Client: Which surface of the target, a DUF2795 domain-containing protein from Streptosporangiales, does this antibody Fv cover?

Target: MAVVDPIRVEDALTRFPYPGRREQLQDHARRTGAGDDVVAALGAIPSGVYRSSAEVMRAVADDSDPDVP

Starting Fv: VH: QVQLVQSGAEVKKPGSSVKVSCKASGGSIRIYRISWVRQAPGQGLEWMGWIFSILGATNYAQKFQGRVIITADESSNTAYMELNSLKSEDTAVYYCAKSMNKLVRNVIILTSQALDIWGQGTMVTVSS VL: DIVLTQTPLSLPVSLGDQASISCRSSQSLERFFGLQLLHWYLQKPGQSPKLLIYKASKRFSGVPDRFSGSGSGTDFTLKISRVEAEDLGVYFCSQDFYNSPQTFGAGTKLELK

Here is the predicted structure of the unmutated complex.
Amino acid sequence: MAVVDPIRVEDALTRFPYPGRREQLQDHARRTGAGDDVVAALGAIPSGVYRSSAEVMRAVADDSDPDVP
Amino acid sequence: QVQLVQSGAEVKKPGSSVKVSCKASGGSIRIYRISWVRQAPGQGLEWMGWIFSILGATNYAQKFQGRVIITADESSNTAYMELNSLKSEDTAVYYCAKSMNKLVRNVIILTSQALDIWGQGTMVTVSS
Amino acid sequence: DIVLTQTPLSLPVSLGDQASISCRSSQSLERFFGLQLLHWYLQKPGQSPKLLIYKASKRFSGVPDRFSGSGSGTDFTLKISRVEAEDLGVYFCSQDFYNSPQTFGAGTKLELK
């Protein structure tokens, strides 16, 4: 189980050519040397097209689900 | 449902130490960031520090650095806060509380420290 | 440390009144283009604090919709549309801006006139 600070996700998306799909964000993060934990965090956002880093980071930071045990 | 149950009230002499326990149920303490917050009689809330066992990390408020030790025992699912060199000003109710976190596909995302579940509090009285 | 200033410190009300509590931060609590790291707790007499509102405006599970939070950056407000007896107690704002020590406001006591 990995722990990810959202700032590492934001850093991994530096210079991403928006718009893009979730899978393209993951591929970009891999190419910039982000760890598997950052790539996994990006894989957890809803599928669809993202138009900015702000939109991605809101999706990553969304905590509408309650705590898990 | 996650619950935090704390050890009972204590009466201590100045210069001694106290160790308060915080037992989790309904979830593993390993994945929770457990904060300790105290409240002197009639006063506000004061953050003391936290432990995040999965990272092997602790963080202490500067005011308590050198006097506070926060630990966790994963086998008993229990966190502890030890406060040394007690003074009368340390008389307070001591709370443990856990932060919200987002768990997705075996990843914990650190989005906030909002304290969603609190222990019942432990009164510690320091008097001569 | 980030200082949170609550006003008022005491708020006398009659049941059914609207109540409004302010929390001002010494620095912006905004992260990730709109995420506000400011939370509200209620401590009823003789009880532990309980989470009411997190991330400035999100109601925690089981919190009635008469509670609402708003604000961004440095200025935040908690409103109660119609105060009920069970709402009496001390309200604290708190921040957990990343890599900063967690801090609390001094509290606002909501009490009957």

Consultant: It covers the N-terminal strand, neighbouring helical faces and the acidic C-terminal tail. VH CDR-H3 pairs with the strand, backbone to backbone. Numbering runs sequentially along each chain; binder residues carry VH or VL, and unmarked residues are the target's. All structures and outcomes here are computed, not measured.

Client: Is VL Arg31Ser affinity-enhancing, affinity-reducing or neutral?

Consultant: Affinity-reducing, by prediction. The CDR-L1 arginine only grazes Ile7, yet the serine variant has no reliable pose. So light a contact doesn't explain the loss.

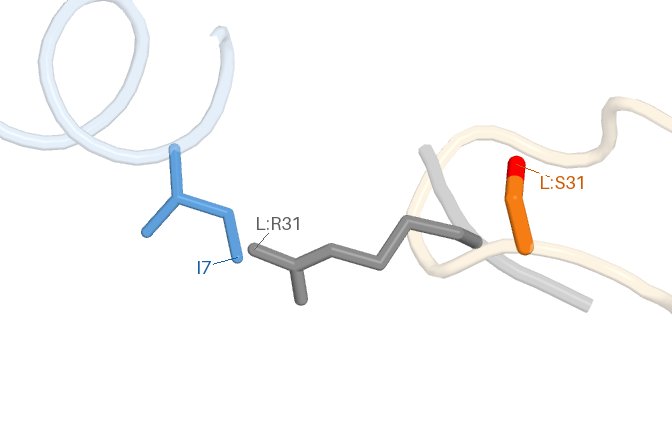
VL Arg31Ser beside Ile7, with the old side chain gray, the new one orange and target residues blue. The close-ups each come from a single predicted structure, whose polar contacts are dashed; the discussion ignores those that don't recur across predictions.

Client: Do VH Ile108Met and VL Lys58Ser weaken the interaction?

Consultant: No, the predicted interaction is essentially unaffected. In CDR-H3, methionine keeps isoleucine's packing against Met1 and Val3 and its backbone hydrogen bonds with Ala2 and Val4. The CDR-L2 serine gives up a salt bridge to Asp62, which seems dispensable. The parent sequence stays.

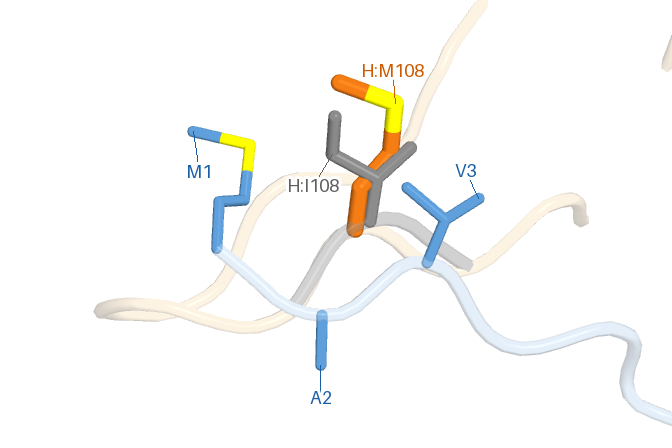
VH Ile108Met with Met1, Ala2 and Val3.

Client: Is VH Met100Arg a stronger or weaker binder than the parent sequence?

Consultant: Much stronger, as modelled, and it becomes the parent sequence. The CDR-H3 methionine has no steady contact, whereas arginine hydrogen-bonds to the backbone of Asp63 and Asp65. A long, positive side chain plausibly suits this acidic tail. VH Thr111 also gains packing on Asp63, though the VL Lys58 salt bridge goes.

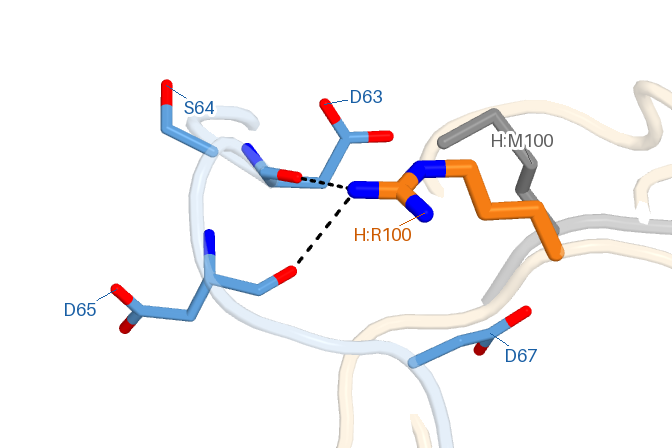
VH Met100Arg with Asp63, Ser64, Asp65 and Asp67.

Client: How would you classify VH Arg100Gly?

Consultant: Strongly affinity-reducing in the prediction. Glycine merely brushes Asp67, and both the arginine's hydrogen bonds and the VH Thr111 packing on Asp63 disappear. This suggests that the gain comes from arginine itself, rather than from removing methionine.

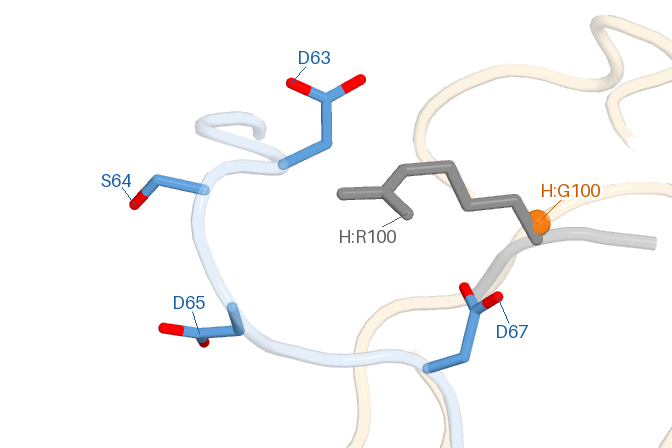
VH Arg100Gly with Asp63, Ser64, Asp65 and Asp67.

Client: Does VH Val107Ile with VL Phe33Ser weaken the interaction?

Consultant: No, the predicted interaction tightens, and both changes enter the parent sequence. In CDR-H3, valine packs on Val4, while the larger isoleucine lies against helical Ala40 and Ala41. In CDR-L1, phenylalanine's contact with Met57 gives way to serine's with Ala54. Covering the alanines may help, but neither change can be credited alone.

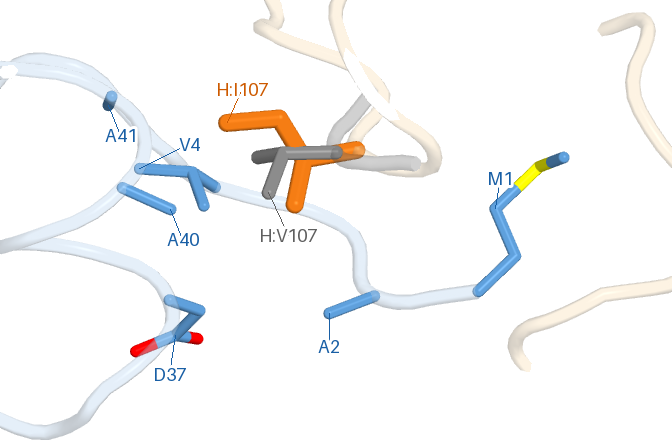
VH Val107Ile with Val4, Ala40 and Ala41.

Client: Is the variant with VH Lys98Asn and VH Asn106Met stronger or weaker?

Consultant: Much weaker, by prediction. Neither residue at VH 98 contacts the target steadily, and methionine at VH 106 retains the backbone bond with Ala2. VH Phe52 loses its packing on Val3, but the contacts hardly account for so large a drop.

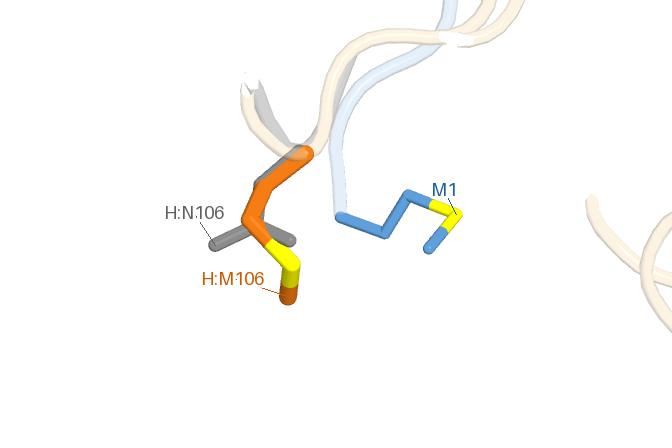
VH Asn106Met beside Met1.

Client: How do you classify VH Ile109Ala with VL Phe32Trp?

Consultant: Strongly affinity-reducing, as computed, with no dependable pose. In the parent sequence, the isoleucine packs on Pro6 and Ala41, and the phenylalanine on Pro6, Glu10 and Met57. Alanine may leave a cavity, or tryptophan may crowd the helices.

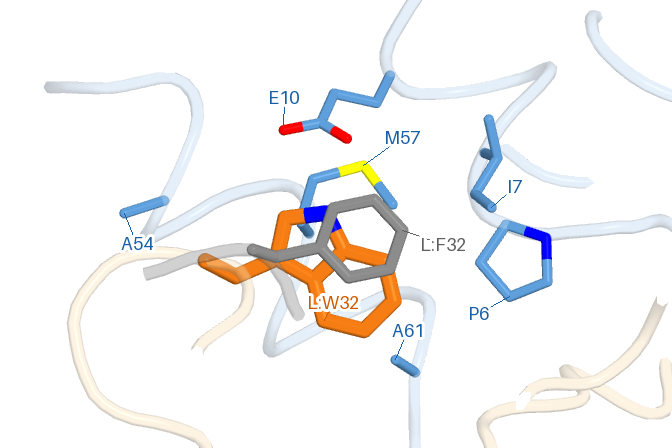
VL Phe32Trp with Pro6, Ile7, Glu10 and Met57.

Client: Do VH Tyr32Thr and VL Tyr54His weaken the interaction?

Consultant: No, predicted binding is about the same, so the parent sequence stands. The CDR-H1 tyrosine only skims Pro69, and threonine makes no steady contact. The VL framework tyrosine grazes Asp63 and Ser64, and histidine still grazes Asp63. Both positions look peripheral.

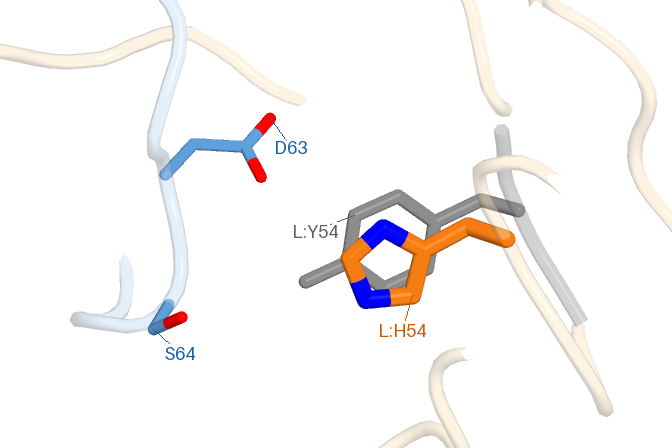
VL Tyr54His with Asp63 and Ser64.

Client: Is VL Phe32Leu with VL Lys55Phe stronger or weaker?

Consultant: Far weaker in the model. Leucine gives up the ring's packing on Pro6, Glu10 and Met57 and scarcely reaches Glu10. In CDR-L2, phenylalanine rests on Ala61 but cannot supply lysine's hydrogen bond to that backbone or its salt bridge to Asp63. Either loss could be responsible.

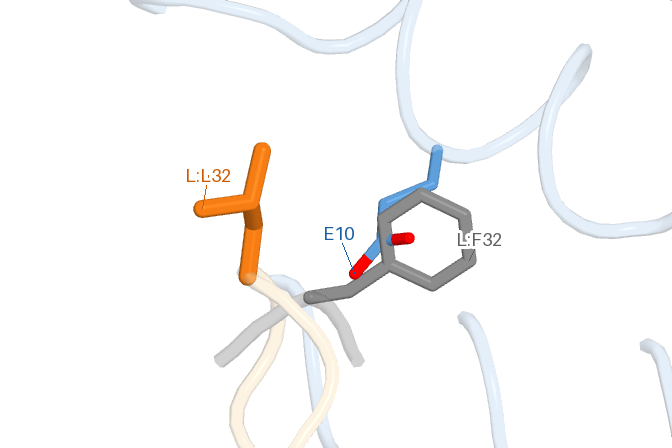
VL Phe32Leu near Glu10, with the old binder laid onto the new pose.

Client: Where would you class VH Tyr32Glu with VH Arg100Gln?

Consultant: As strongly affinity-reducing, by prediction. Glutamate loses a faint touch on Pro69 and puts negative charge near an acidic tail. Glutamine only brushes Asp63, where arginine offers a salt bridge as well as hydrogen bonds to the Asp63 and Asp65 backbone. Given the glycine result, losing arginine is the likelier cause.

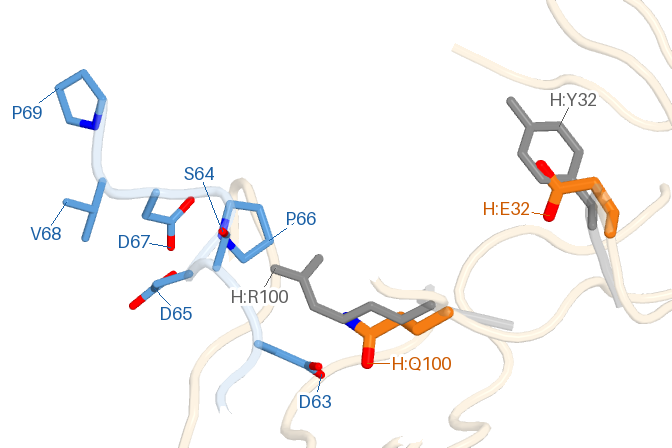
VH Arg100Gln and VH Tyr32Glu with the tail from Asp63 to Pro69.

Client: Do VH Leu103Phe and VL Leu35Ile weaken the interaction?

Consultant: No, the modelled interaction tightens, and this becomes the parent sequence. The CDR-H3 leucine packs only on Met1, while phenylalanine also reaches Asp67, Val68 and Pro69, bridging the target's two ends. VH Arg100 gains packing on Asp67 too. The CDR-L1 isoleucine lightly touches Met57 and Arg58 besides Ala61. The broad ring is the more plausible contributor, though it isn't isolated.

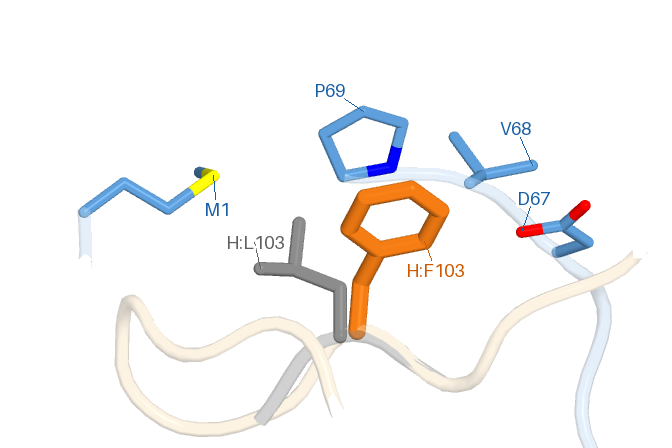
VH Leu103Phe with Met1, Asp67, Val68 and Pro69.

Client: Is VH Ile54His with VH Leu110Phe stronger or weaker?

Consultant: Weaker, as predicted. In CDR-H2, isoleucine's packing on Val3 fades to a light touch with the more polar histidine. Phenylalanine at VH 110 keeps Val3 and the backbone bond with Val4, but loses Asp5. The strand may prefer aliphatic side chains at these positions.

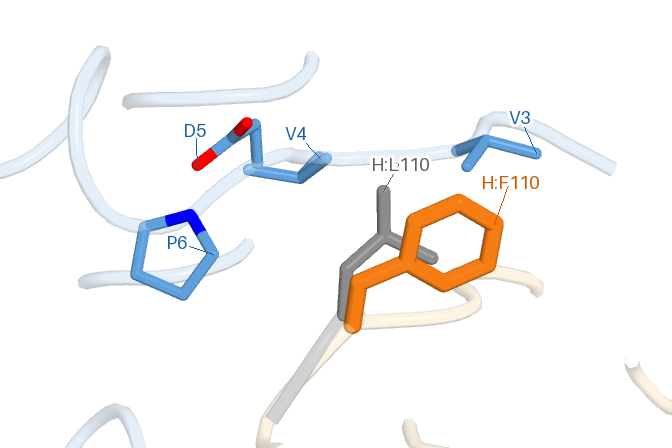
VH Leu110Phe with Val3, Val4, Asp5 and Pro6.

Client: How does VH Phe52Tyr with VH Phe103Leu classify?

Consultant: Affinity-reducing, by prediction. The CDR-H2 tyrosine barely reaches Val3, where phenylalanine packs. Leucine at VH 103 falls back to Met1 alone, and VH Arg100 loses Asp65 and Asp67. That fits the ring steadying the tail, although the tyrosine may share the blame.

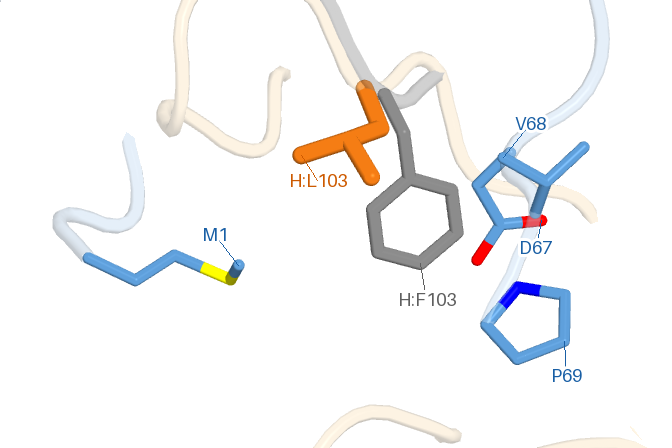
VH Phe103Leu with Met1, Asp67, Val68 and Pro69.

Client: Do VH Arg100Asn and VH Leu110Ile weaken the interaction?

Consultant: Yes, the predicted interaction weakens greatly. Short, neutral asparagine loses the backbone bonds to Asp63 and Asp65, only brushing the tail, and VH Lys102 lets go of Asp62. Isoleucine keeps the strand pairing but loses Asp5. The missing arginine is again the main suspect.

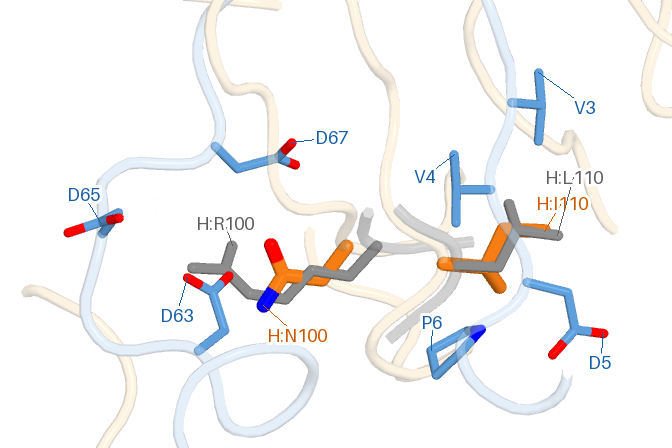
VH Leu110Ile and VH Arg100Asn with Val3, Val4, Asp5, Asp63, Asp65 and Asp67.

Client: Is VH Asn101Ser with VL Arg31Lys stronger or weaker?

Consultant: Neither; it is predicted to be about on par, and the parent sequence stays. Serine trades a backbone hydrogen bond with Asp67 for a light touch. Lysine grazes Ile7, as arginine does, but misses Asp5. Since serine fares worse at VL 31, length or positive charge may matter there.

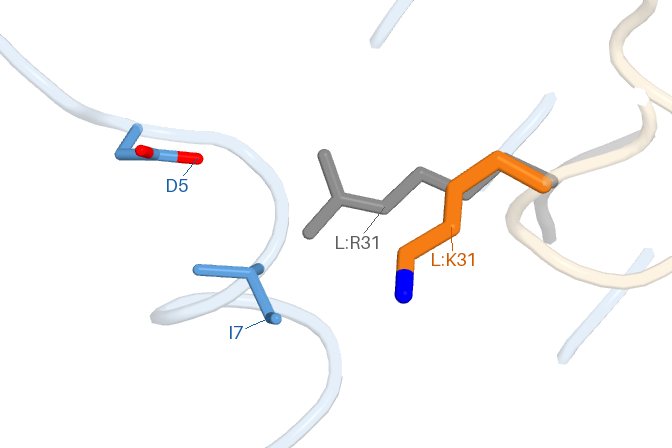
VL Arg31Lys with Asp5 and Ile7.

Client: Which design comes out best overall?

Consultant: The one carrying VH Met100Arg, VH Leu103Phe, VH Val107Ile, VL Phe33Ser and VL Leu35Ile. Its interface is confidently modelled, and its predicted binding is far better than the starting design's.

Final Fv: VH: QVQLVQSGAEVKKPGSSVKVSCKASGGSIRIYRISWVRQAPGQGLEWMGWIFSILGATNYAQKFQGRVIITADESSNTAYMELNSLKSEDTAVYYCAKSRNKFVRNIIILTSQALDIWGQGTMVTVSS VL: DIVLTQTPLSLPVSLGDQASISCRSSQSLERFSGIQLLHWYLQKPGQSPKLLIYKASKRFSGVPDRFSGSGSGTDFTLKISRVEAEDLGVYFCSQDFYNSPQTFGAGTKLELK

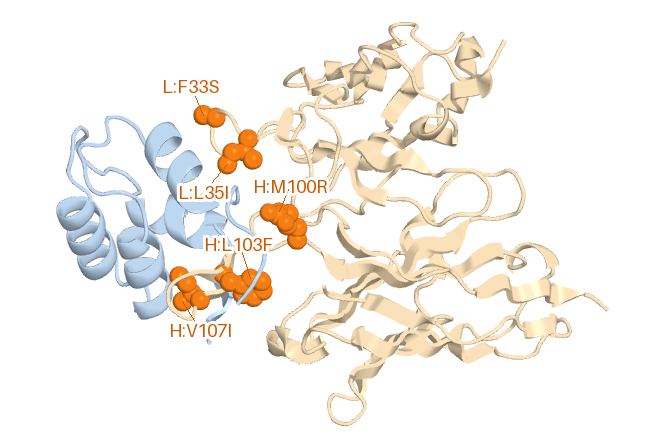
The final complex, with the target pale blue, the binder pale orange and side chains that differ from the start as orange spheres.

Client: So what does this target want from a binder?

Consultant: The predictions favor a CDR-H3 that pairs with the N-terminal strand through VH 106, 108 and 110, with hydrophobic VH Phe52, VH Ile54 and VH Leu110 around Val3. The acidic tail favors long, positive side chains: most clearly VH Arg100, alongside VH Lys102 and VL Lys55. VH Phe103 appears to suit the meeting of the target's ends, and VH Ile107, VH Ile109 and VL Phe32 the helical faces.

They argue against short or neutral residues at VH 100 and serine at VL 31. With less certainty, because the changes come in pairs, they also disfavor resizing VL Phe32 or VH Ile109, removing the charge of VL Lys55, adding polarity beside Val3, and replacing VH Lys98 and VH Asn106 together.